# Fitting a minibinder to an exposed strand of a cyclic nucleotide-binding domain-containing protein

An exposed β-strand poses a chemical problem: its backbone and polar side chains already bond to water, so a binder must replace whatever hydrogen bonds it displaces. The target here, a cyclic nucleotide-binding domain-containing protein, presents such a strand amid acidic, basic and nonpolar side chains.

Target sequence: MASVRDDVIPTLEKSSLFAGMSRDQIRAAADRFDDSTYLAGHGVLKEGLSGPDFFIILEGNADVIVDGNVVHHLAPGDFFGEVAALDGKDRTASIKATTRLRCLTLGDGSFRRFLIENPIIAVNLLPEIVRRFRSVAPHAQPAQGGEKAG

Starting binder, 93 residues: EKLKLEIEATEPYEVIVIDKDGNVIRREKPNGDIEIEFDEEDVSSFVILGPDDPETLEELEEKYPPVIKDGDLRVYIGPDIKNLVVRLKRERR

Structure prediction before any mutation:
């Protein structure tokens, strides 16, 4: 049993993604990830490009950008990249580091297998995806409903 | 205890490897991306500098937090580097 990055455990324990997991389970899951750092202003993901990587923020902040608009702010314990990692299609948003950004990164298309091996994380992921969908969907309905009255 | 540091860069840079005693044990200017395999017990720091960065680790440590921390290991990036990704890979995948 090698020393794992114990410094990341407090951040992961606060993440809803790891809810209901013990420290040992969190450590084992975190061992599957690489530790990556991006500089402030870096475009970590670009809308419309492909890529299978999944990310969990350890330190710093990032913005989710769709069609040039910031639609969400990400902080330590938050994740991104899940849509393309799950369905294998193009990125649906750009992610820009607003500070220096340190992430756990799971690459090489391994996210689906990771979820199979960590079903608690897969279950915890679903409410977060639903919340993100709802945050975008309400903004669309009022304009669409008003224009389609008829 | 074997680790790998990966650096992805499109601009010129220098990487400096510092041992537990503070001595520079490796210094190079890679042409693009590089992977450095090392034993955790041999290395205290990696310092990644752009062409115009100062070379003193003490100034970097005072002004900029390390970009990666793993146990006692620290990775630092100089302020003149604008686009770079650094990844620390552990023994397990």
């Amino acid at each position: 049993m090698a020393s794992v990055r114990d410094d990341v455990i407090p951040t992961l324990e606060k993440s809803s993604l790891f809810a209901g997991m013990s420290r040992d389970q969190i450590r084992a899951a975190a061992d599957r990830f690489d530790d990556s750092t991006y500089l402030a202003g870096h475009g970590v993901l670009k809308e419309g490009l492909s890529g299978p990587d999944f990310f969990i923020i350890l330190e710093g902040n990032a913005d989710v950008i769709v069609d040039g608009n910031v639609v969400h702010h990400l902080a330590p314990g938050d994740f991104f990249g899940e849509v393309a990692a799950l369905d294998g299609k193009d990125r649906t948003a750009s992610i820009k580091a607003t500070t220096r950004l340190r992430c756990l990164t799971l690459g090489d298309g391994s996210f689906r297998r990771f979820l199979i091996e960590n079903p608690i994380i897969a279950v915890n992921l679903l409410p977060e995806i639903v919340r993100r969908f709802r945050s975008v969907a309400p903004h669309a309905q009022p304009a669409q409903g008003g224009e389609k009255a008829g | 205890e074997k680790l790998k540091l990966e650096i992805e860069a499109t601009e010129p840079y220098e990487v400096i490897v510092i041992d537990k005693d503070g001595n520079v044990i490796r210094r190079e200017k890679p042409n693009g991306d590089i992977e450095i395999e090392f034993d955790e017990e041999d290395v205290s720091s990696f310092v990644i500098l752009g062409p115009d960065d100062p070379e003193t680790l003490e100034e970097l440590e005072e002004k900029y937090p390390p970009v990666i921390k793993d146990g006692d290991l620290r990775v630092y990036i100089g302020p003149d580097i604008k686009n770079l990704v650094v990844r620390l890979k552990r023994e397990r995948r």

All structures and binding outcomes described here are computed, and none is measured.

In the starting design, Val86 and Leu88 of binder strand 8 pair their backbones with target Thr37 and Asp35. Binder strand 6 reaches target Asp35, Thr37, Arg100 and Arg102. Each mutant is made from, and compared with, the incumbent, the best design so far. Residues belong to the binder unless marked as the target's.

## 1. Val67 to Ala, Leu88 to Gln, Lys89 to His and Arg90 to Lys

This mutant ranks lower than the starting design. Originally, Val67 rests against target Thr37 and Arg100, while residues 88, 89 and 90 meet target Asp35, Asp34 and Val4, respectively. The mutant cannot be placed reliably on the target, and no single mutation can be blamed.

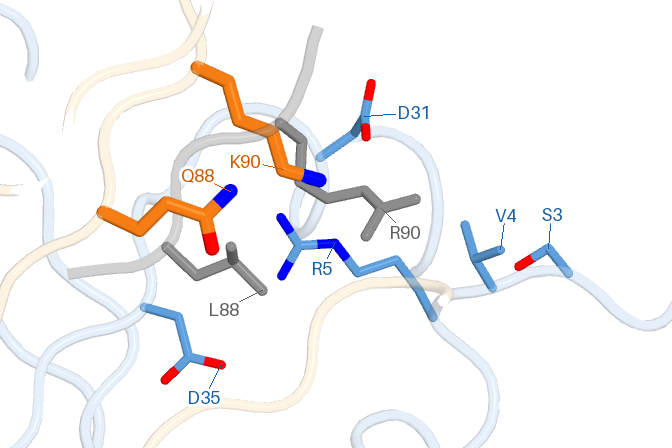
Arg90 to Lys and Leu88 to Gln near target Val4, Arg5 and Asp35, with old side chains gray, new ones orange and target residues blue. The close-ups each come from a single predicted structure, whose polar contacts are dashed; the text counts only contacts that most of the models share.

## 2. Ile77 to Leu

The mutation is predicted to be neutral and is not kept. Either isomer, projecting from strand 7, offers a nonpolar surface to target Leu39. A hydrogen bond from Asn83 to target His42 disappears without evident cost, suggesting that it contributes little.

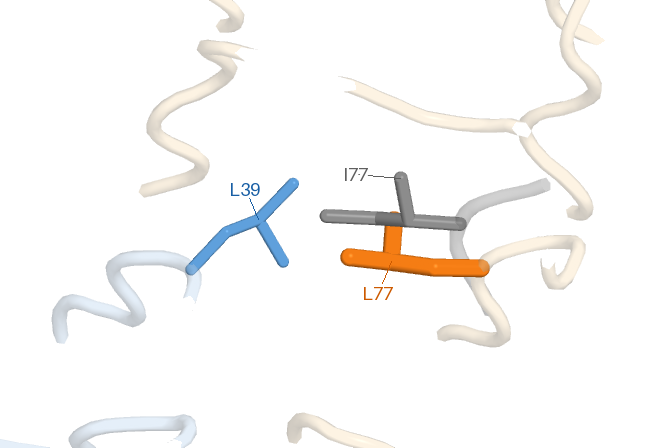
Ile77 to Leu beside target Leu39.

## 3. Val85 to Ile, Val86 to Asn, Arg90 to Ser and Arg93 to Glu

The result is a poorer predicted binder. In the incumbent, Val85 lies against target Tyr38 and His42, Val86 pairs with target Thr37, and Arg90 touches target Val4; Arg93 has no steady partner. No dependable complex emerges for the mutant, possibly because asparagine and serine weaken strand 8.

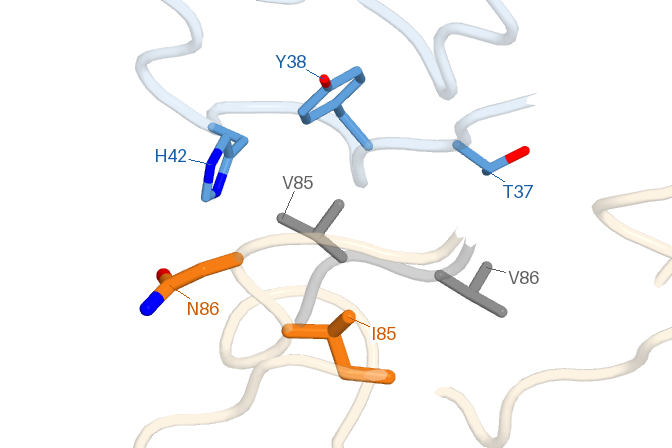
Val86 to Asn and Val85 to Ile, overlaid on the earlier pose near target Thr37, Tyr38 and His42.

## 4. Val86 to Ile

This mutant ranks about level, so the starting design stays. Both residues make the same backbone pairing with target Thr37. Both also branch at the β-carbon, a shape that suits strands, which may explain the tolerance.

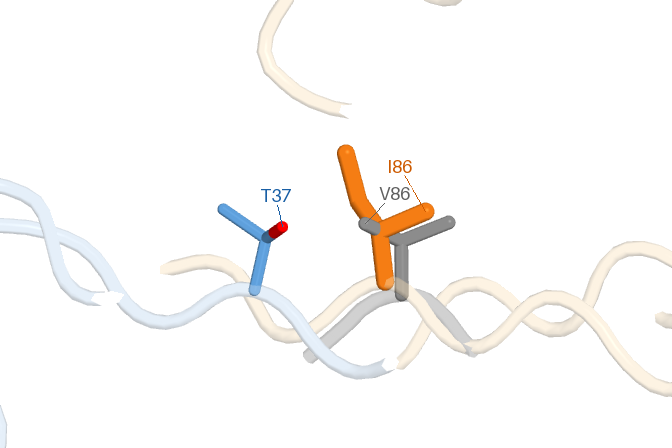
Val86 to Ile beside target Thr37.

## 5. Asp70 to Tyr and Arg90 to Pro

The pair ranks far higher and becomes the incumbent. Asp70, on strand 6, has no steady target contact, whereas tyrosine lays a largely nonpolar side chain against target Val4. Position 90 gives up that valine, and its proline only grazes target Arg5, Phe33 and Asp34. Ile77 loosens from target Leu39, and Asn83 loses its hydrogen bond. Covering the valine and stiffening strand 8 could both help, but this mutant cannot separate them.

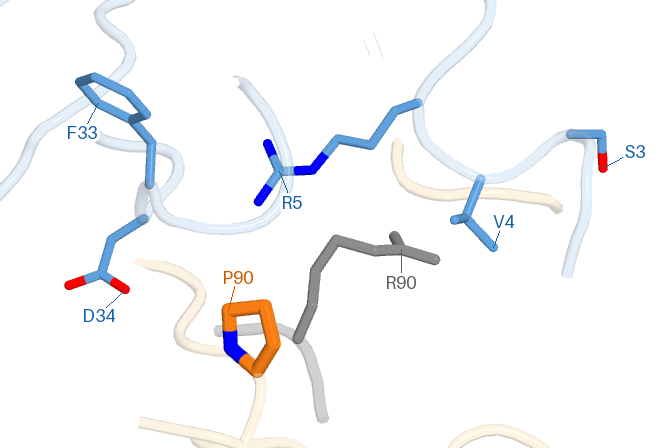
Arg90 to Pro near target Val4, Arg5, Phe33 and Asp34.

## 6. Leu88 to Asn and Arg93 to Glu

Together these are predicted to be strongly deleterious. In the incumbent, Leu88 pairs with target Asp35, and the terminal Arg93 now forms a salt bridge with target Asp34. The mutant has no trustworthy bound arrangement. Glutamate may repel the aspartate, and asparagine may unsettle the strand.

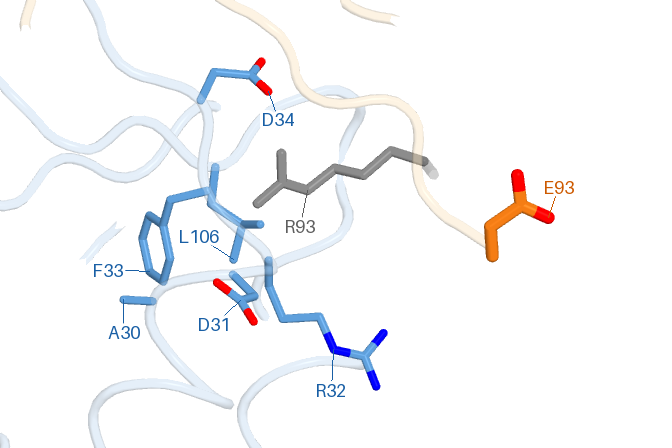
Arg93 to Glu, overlaid on the earlier pose near target Asp31, Arg32 and Asp34.

## 7. Lys69 to Arg

This mutant is predicted to bind more tightly and takes over as incumbent. Position 69, on strand 6, keeps its backbone hydrogen bond to target Arg102 and gains salt bridges with target Asp7 and Glu59. The charge is unchanged, so the advantage probably comes from arginine's longer reach and broad guanidinium group, which apparently outweigh its closeness to the positive target Arg102.

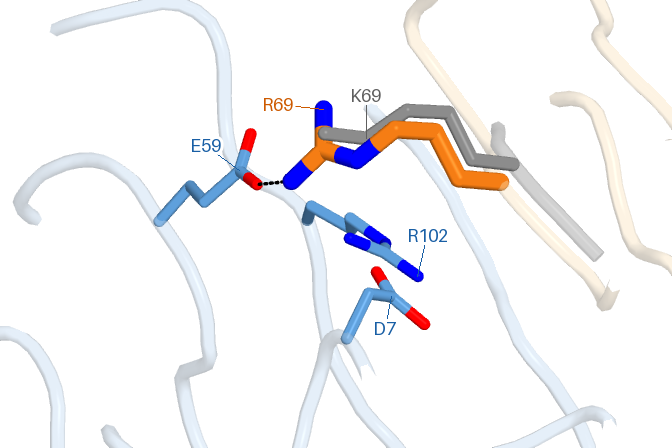
Lys69 to Arg among target Asp7, Glu59 and Arg102.

## 8. Gly71 to Asn and Val86 to Leu

The double mutant ranks far worse. The loop residue Gly71 bonds backbone to backbone with target Val4, while asparagine merely leans on it. Leu86 keeps the pairing with target Thr37 but lacks the packing that valine makes there in this incumbent. Ile68 and Arg87 also lose contact with target Asp35 and Ser36. Glycine may permit a loop shape that the bond requires, though its role is not isolated.

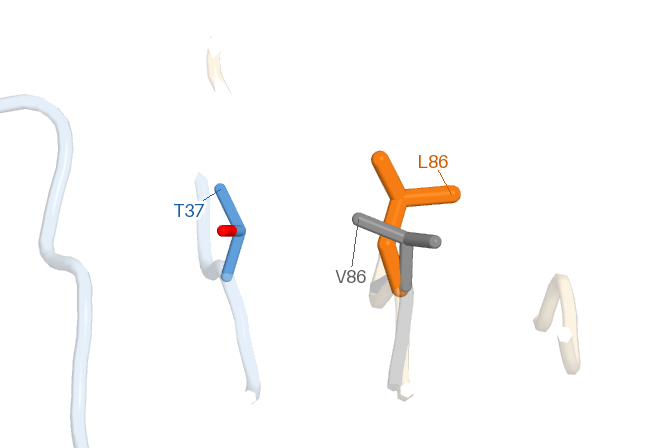
Val86 to Leu beside target Thr37.

## 9. Arg69 to Tyr and Leu88 to Lys

Predicted binding is much weaker. Tyrosine retains the backbone bond to target Arg102 but, being uncharged, forfeits the salt bridges. Lys88 preserves strand pairing and adds packing against target Val4 and Asp35. Nearby contacts shift, with Val67 moving its hydrogen bond from target Thr37 to target Arg100. The lost salt bridges are a plausible cause, although either mutation may contribute.

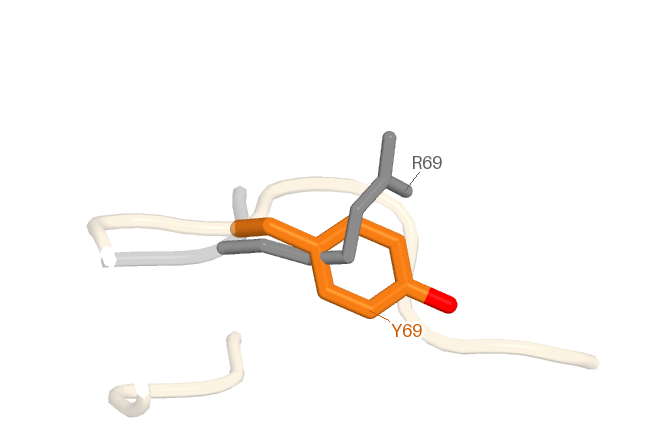
Arg69 to Tyr, with the old binder overlaid on the new pose and no target residue near enough to draw.

## 10. Val86 to Ile

On this incumbent, the mutation ranks lower. Backbone pairing with target Thr37 survives, but valine's packing against that residue is lost. The starting design has no such packing to lose, which may be why the same mutation is neutral in mutant 4.

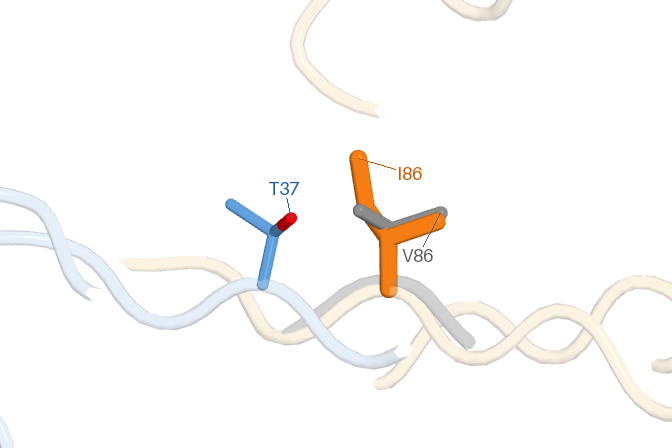
Val86 to Ile next to target Thr37.

## 11. Ile77 to Leu and Asp80 to Gly

The ranking is essentially unchanged, and the incumbent stays. Either side chain at 77 only brushes target Leu39, and loop position 80 has no lasting target contact before or after. Both appear peripheral.

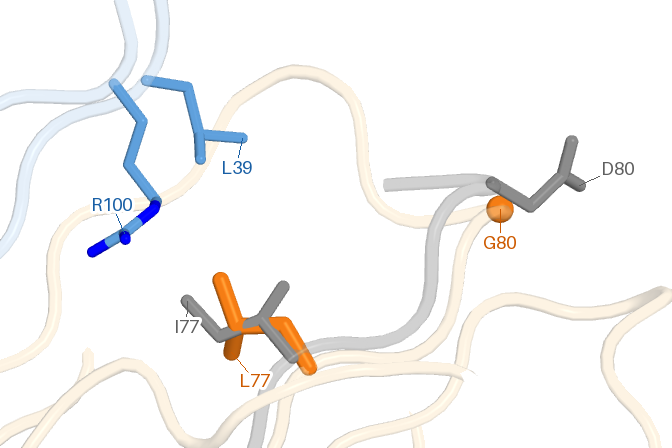
Ile77 to Leu and Asp80 to Gly, with target Leu39 and Arg100.

## 12. Pro90 to Arg

This reversion is a far poorer predicted binder. Arginine packs against target Asp31 and forms a salt bridge with it, but also approaches the positive target Arg5. As a lone mutation, it shows that proline matters despite its faint contacts. Proline's ring restricts backbone rotation and may hold the end of strand 8 in a favorable shape.

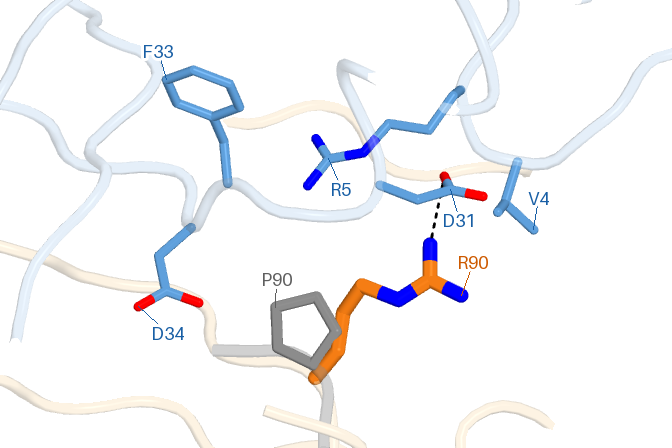
Pro90 to Arg near target Arg5, Asp31 and Asp34.

## 13. Val67 to Gln and Tyr70 to Asp

These mutations rank far lower. In the incumbent, Val67 sits against target Thr37 and Arg100, and Tyr70 covers target Val4 and Arg5. The mutant's position on the target is uncertain. Both replacements are more polar and probably costlier to bury, but their shares of the loss are unknown.

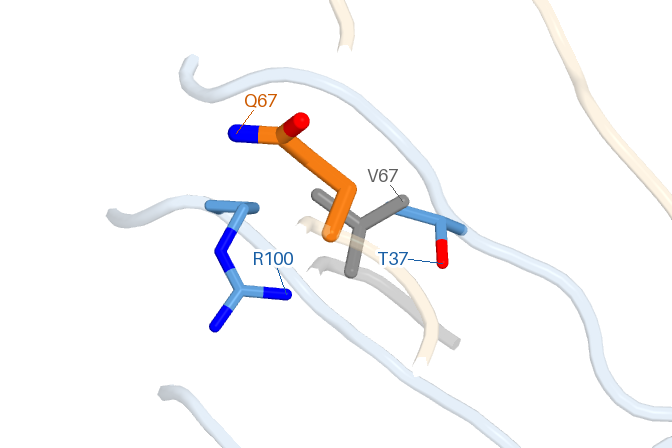
Val67 to Gln beside target Thr37 and Arg100.

## 14. Lys2 to Arg, Gly50 to Leu, Val86 to Ile and Pro90 to Arg

The combination is predicted to be highly deleterious. Positions 2 and 50 make no steady target contact in either form. Ile86 loses packing on target Thr37, Arg90 rests on target Asp31, and Gly71 loses its bond to target Val4. The mutations at 86 and 90 each rank lower alone, so they could account for the result.

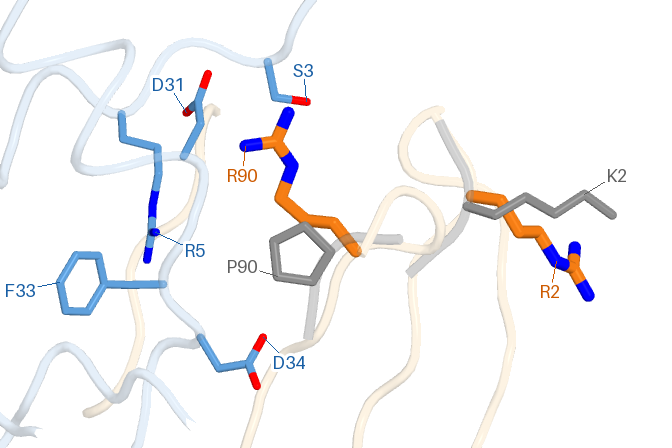
Pro90 to Arg and Lys2 to Arg, with target Arg5, Asp31 and Asp34.

## 15. Glu40 to Tyr, Asp52 to Glu, Glu61 to Met and Ile81 to Phe

This mutant ranks better, and all four mutations are carried forward. In a loop, Tyr40 settles against target Val4, which glutamate scarcely reaches. Loop position 52 and helix position 61 have no steady target contact, and residue 81 still only skims target Leu39. Leu84 gains packing on that leucine, while Val86 loses its packing on target Thr37. Added nonpolar contact may explain the gain, but no mutation is tested alone.

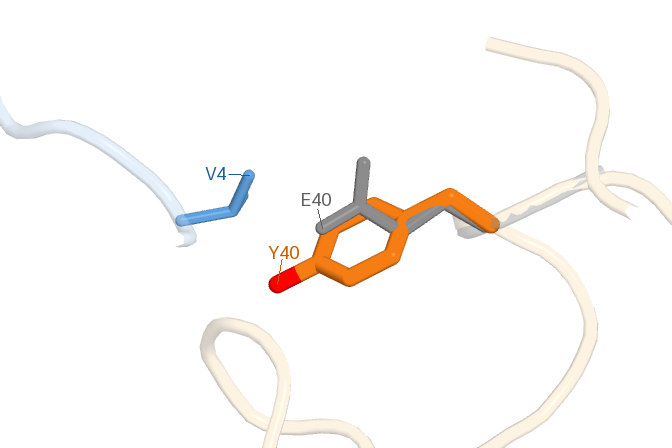
Glu40 to Tyr beside target Val4.

## 16. Ile68 to Gln, Tyr70 to Lys, Leu84 to Ala and Leu88 to Ile

The mutant ranks far below the new incumbent. The original residues meet target Asp35 (Ile68 and Leu88), target Val4 and Arg5 (Tyr70), and target Leu39 (Leu84). No reliable complex is predicted afterward. Lost nonpolar surface and a positive charge near target Arg5 are possible causes.

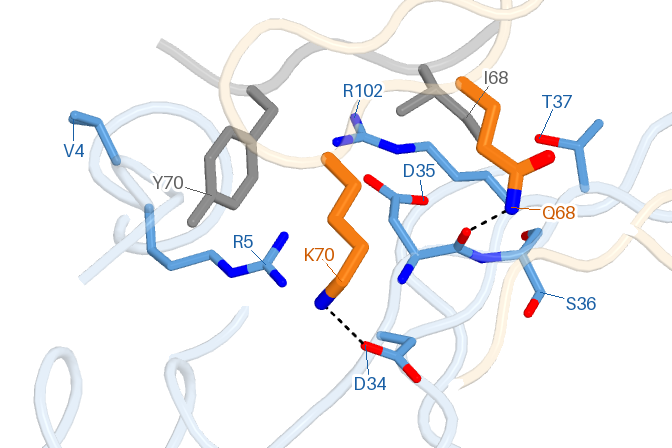
Ile68 to Gln and Tyr70 to Lys, with target Val4, Arg5 and Asp35.

## 17. Lys89 to Tyr and Pro90 to Ile

This pair is predicted to bind far more weakly. Tyr89 lies against target Asp34 as lysine does, and Ile90 gains a backbone hydrogen bond to the same residue. These contacts do not explain the drop. It may reflect the loss of proline's rigidity or of a positive charge beside the aspartate.

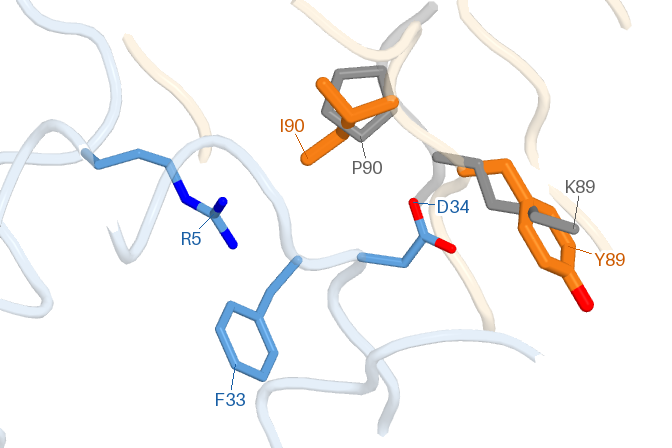
Pro90 to Ile and Lys89 to Tyr near target Arg5, Phe33 and Asp34.

## 18. Leu84 to Gln and Pro90 to Val

The mutant ranks much worse and is not kept. On strand 8, polar Gln84 keeps only glancing contact with target Thr37 and Leu39. Val90 gains a backbone bond to target Asp34, while Arg92 bonds to the backbone of target Asp31 and nears the positive target Arg5. Again, new hydrogen bonds fail to rescue a mutant lacking Pro90, although weaker packing at 84 may share the blame.

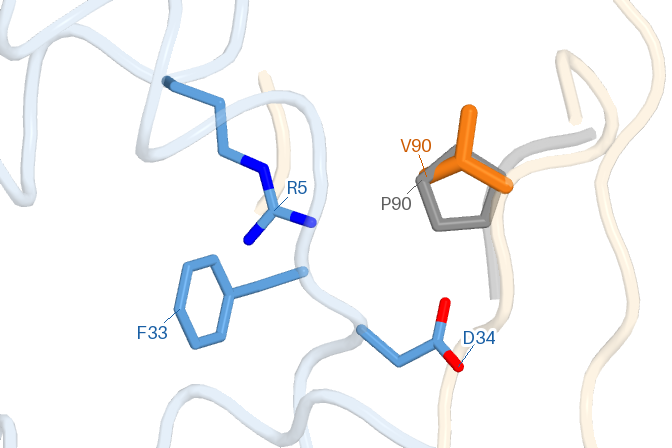
Pro90 to Val near target Arg5, Phe33 and Asp34.

## What this target wants from a binder

Mutant 15 is the best design overall, ranking far above the start with a confidently predicted interface. It carries Glu40 to Tyr, Asp52 to Glu, Glu61 to Met, Lys69 to Arg, Asp70 to Tyr, Ile81 to Phe and Arg90 to Pro.

Final sequence: EKLKLEIEATEPYEVIVIDKDGNVIRREKPNGDIEIEFDYEDVSSFVILGPEDPETLEELMEKYPPVIRYGDLRVYIGPDFKNLVVRLKPERR

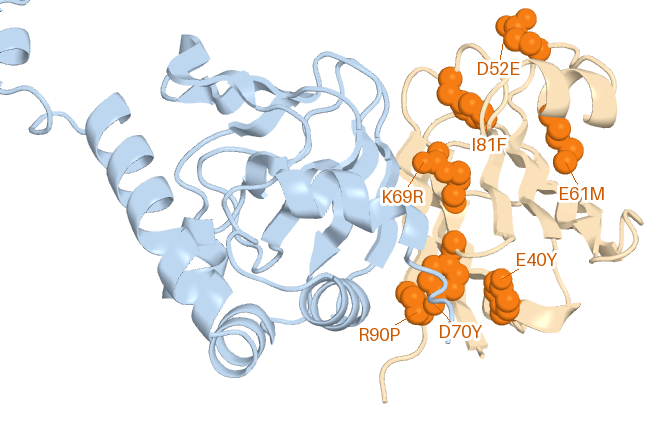
The final complex, with the target pale blue, the binder pale orange and side chains that differ from the start as orange spheres.

The predictions favor a binder strand that pairs with target Thr37 and Asp35 through Val86 and Leu88. Nonpolar Leu84 and Val85 cover target Leu39, Tyr38 and His42, while positive Lys89 and Arg92 meet target Asp34. On strand 6, Val67 and Ile68 add nonpolar packing.

Single mutations give the firmest preferences: arginine at 69, bridging target Asp7 and Glu59; proline at 90, probably for its backbone shape; and compact valine at 86. Around target Val4, the favored arrangement has aromatic Tyr40 and Tyr70 with a backbone bond from Gly71, although these are tested only in combinations.

The predictions disfavor replacing Pro90, even when new polar contacts appear. They also disfavor combinations that put polar side chains at 67, 68, 84, 86 or 88, remove the aromatic ring at 70, or make the tail acidic near target Asp34.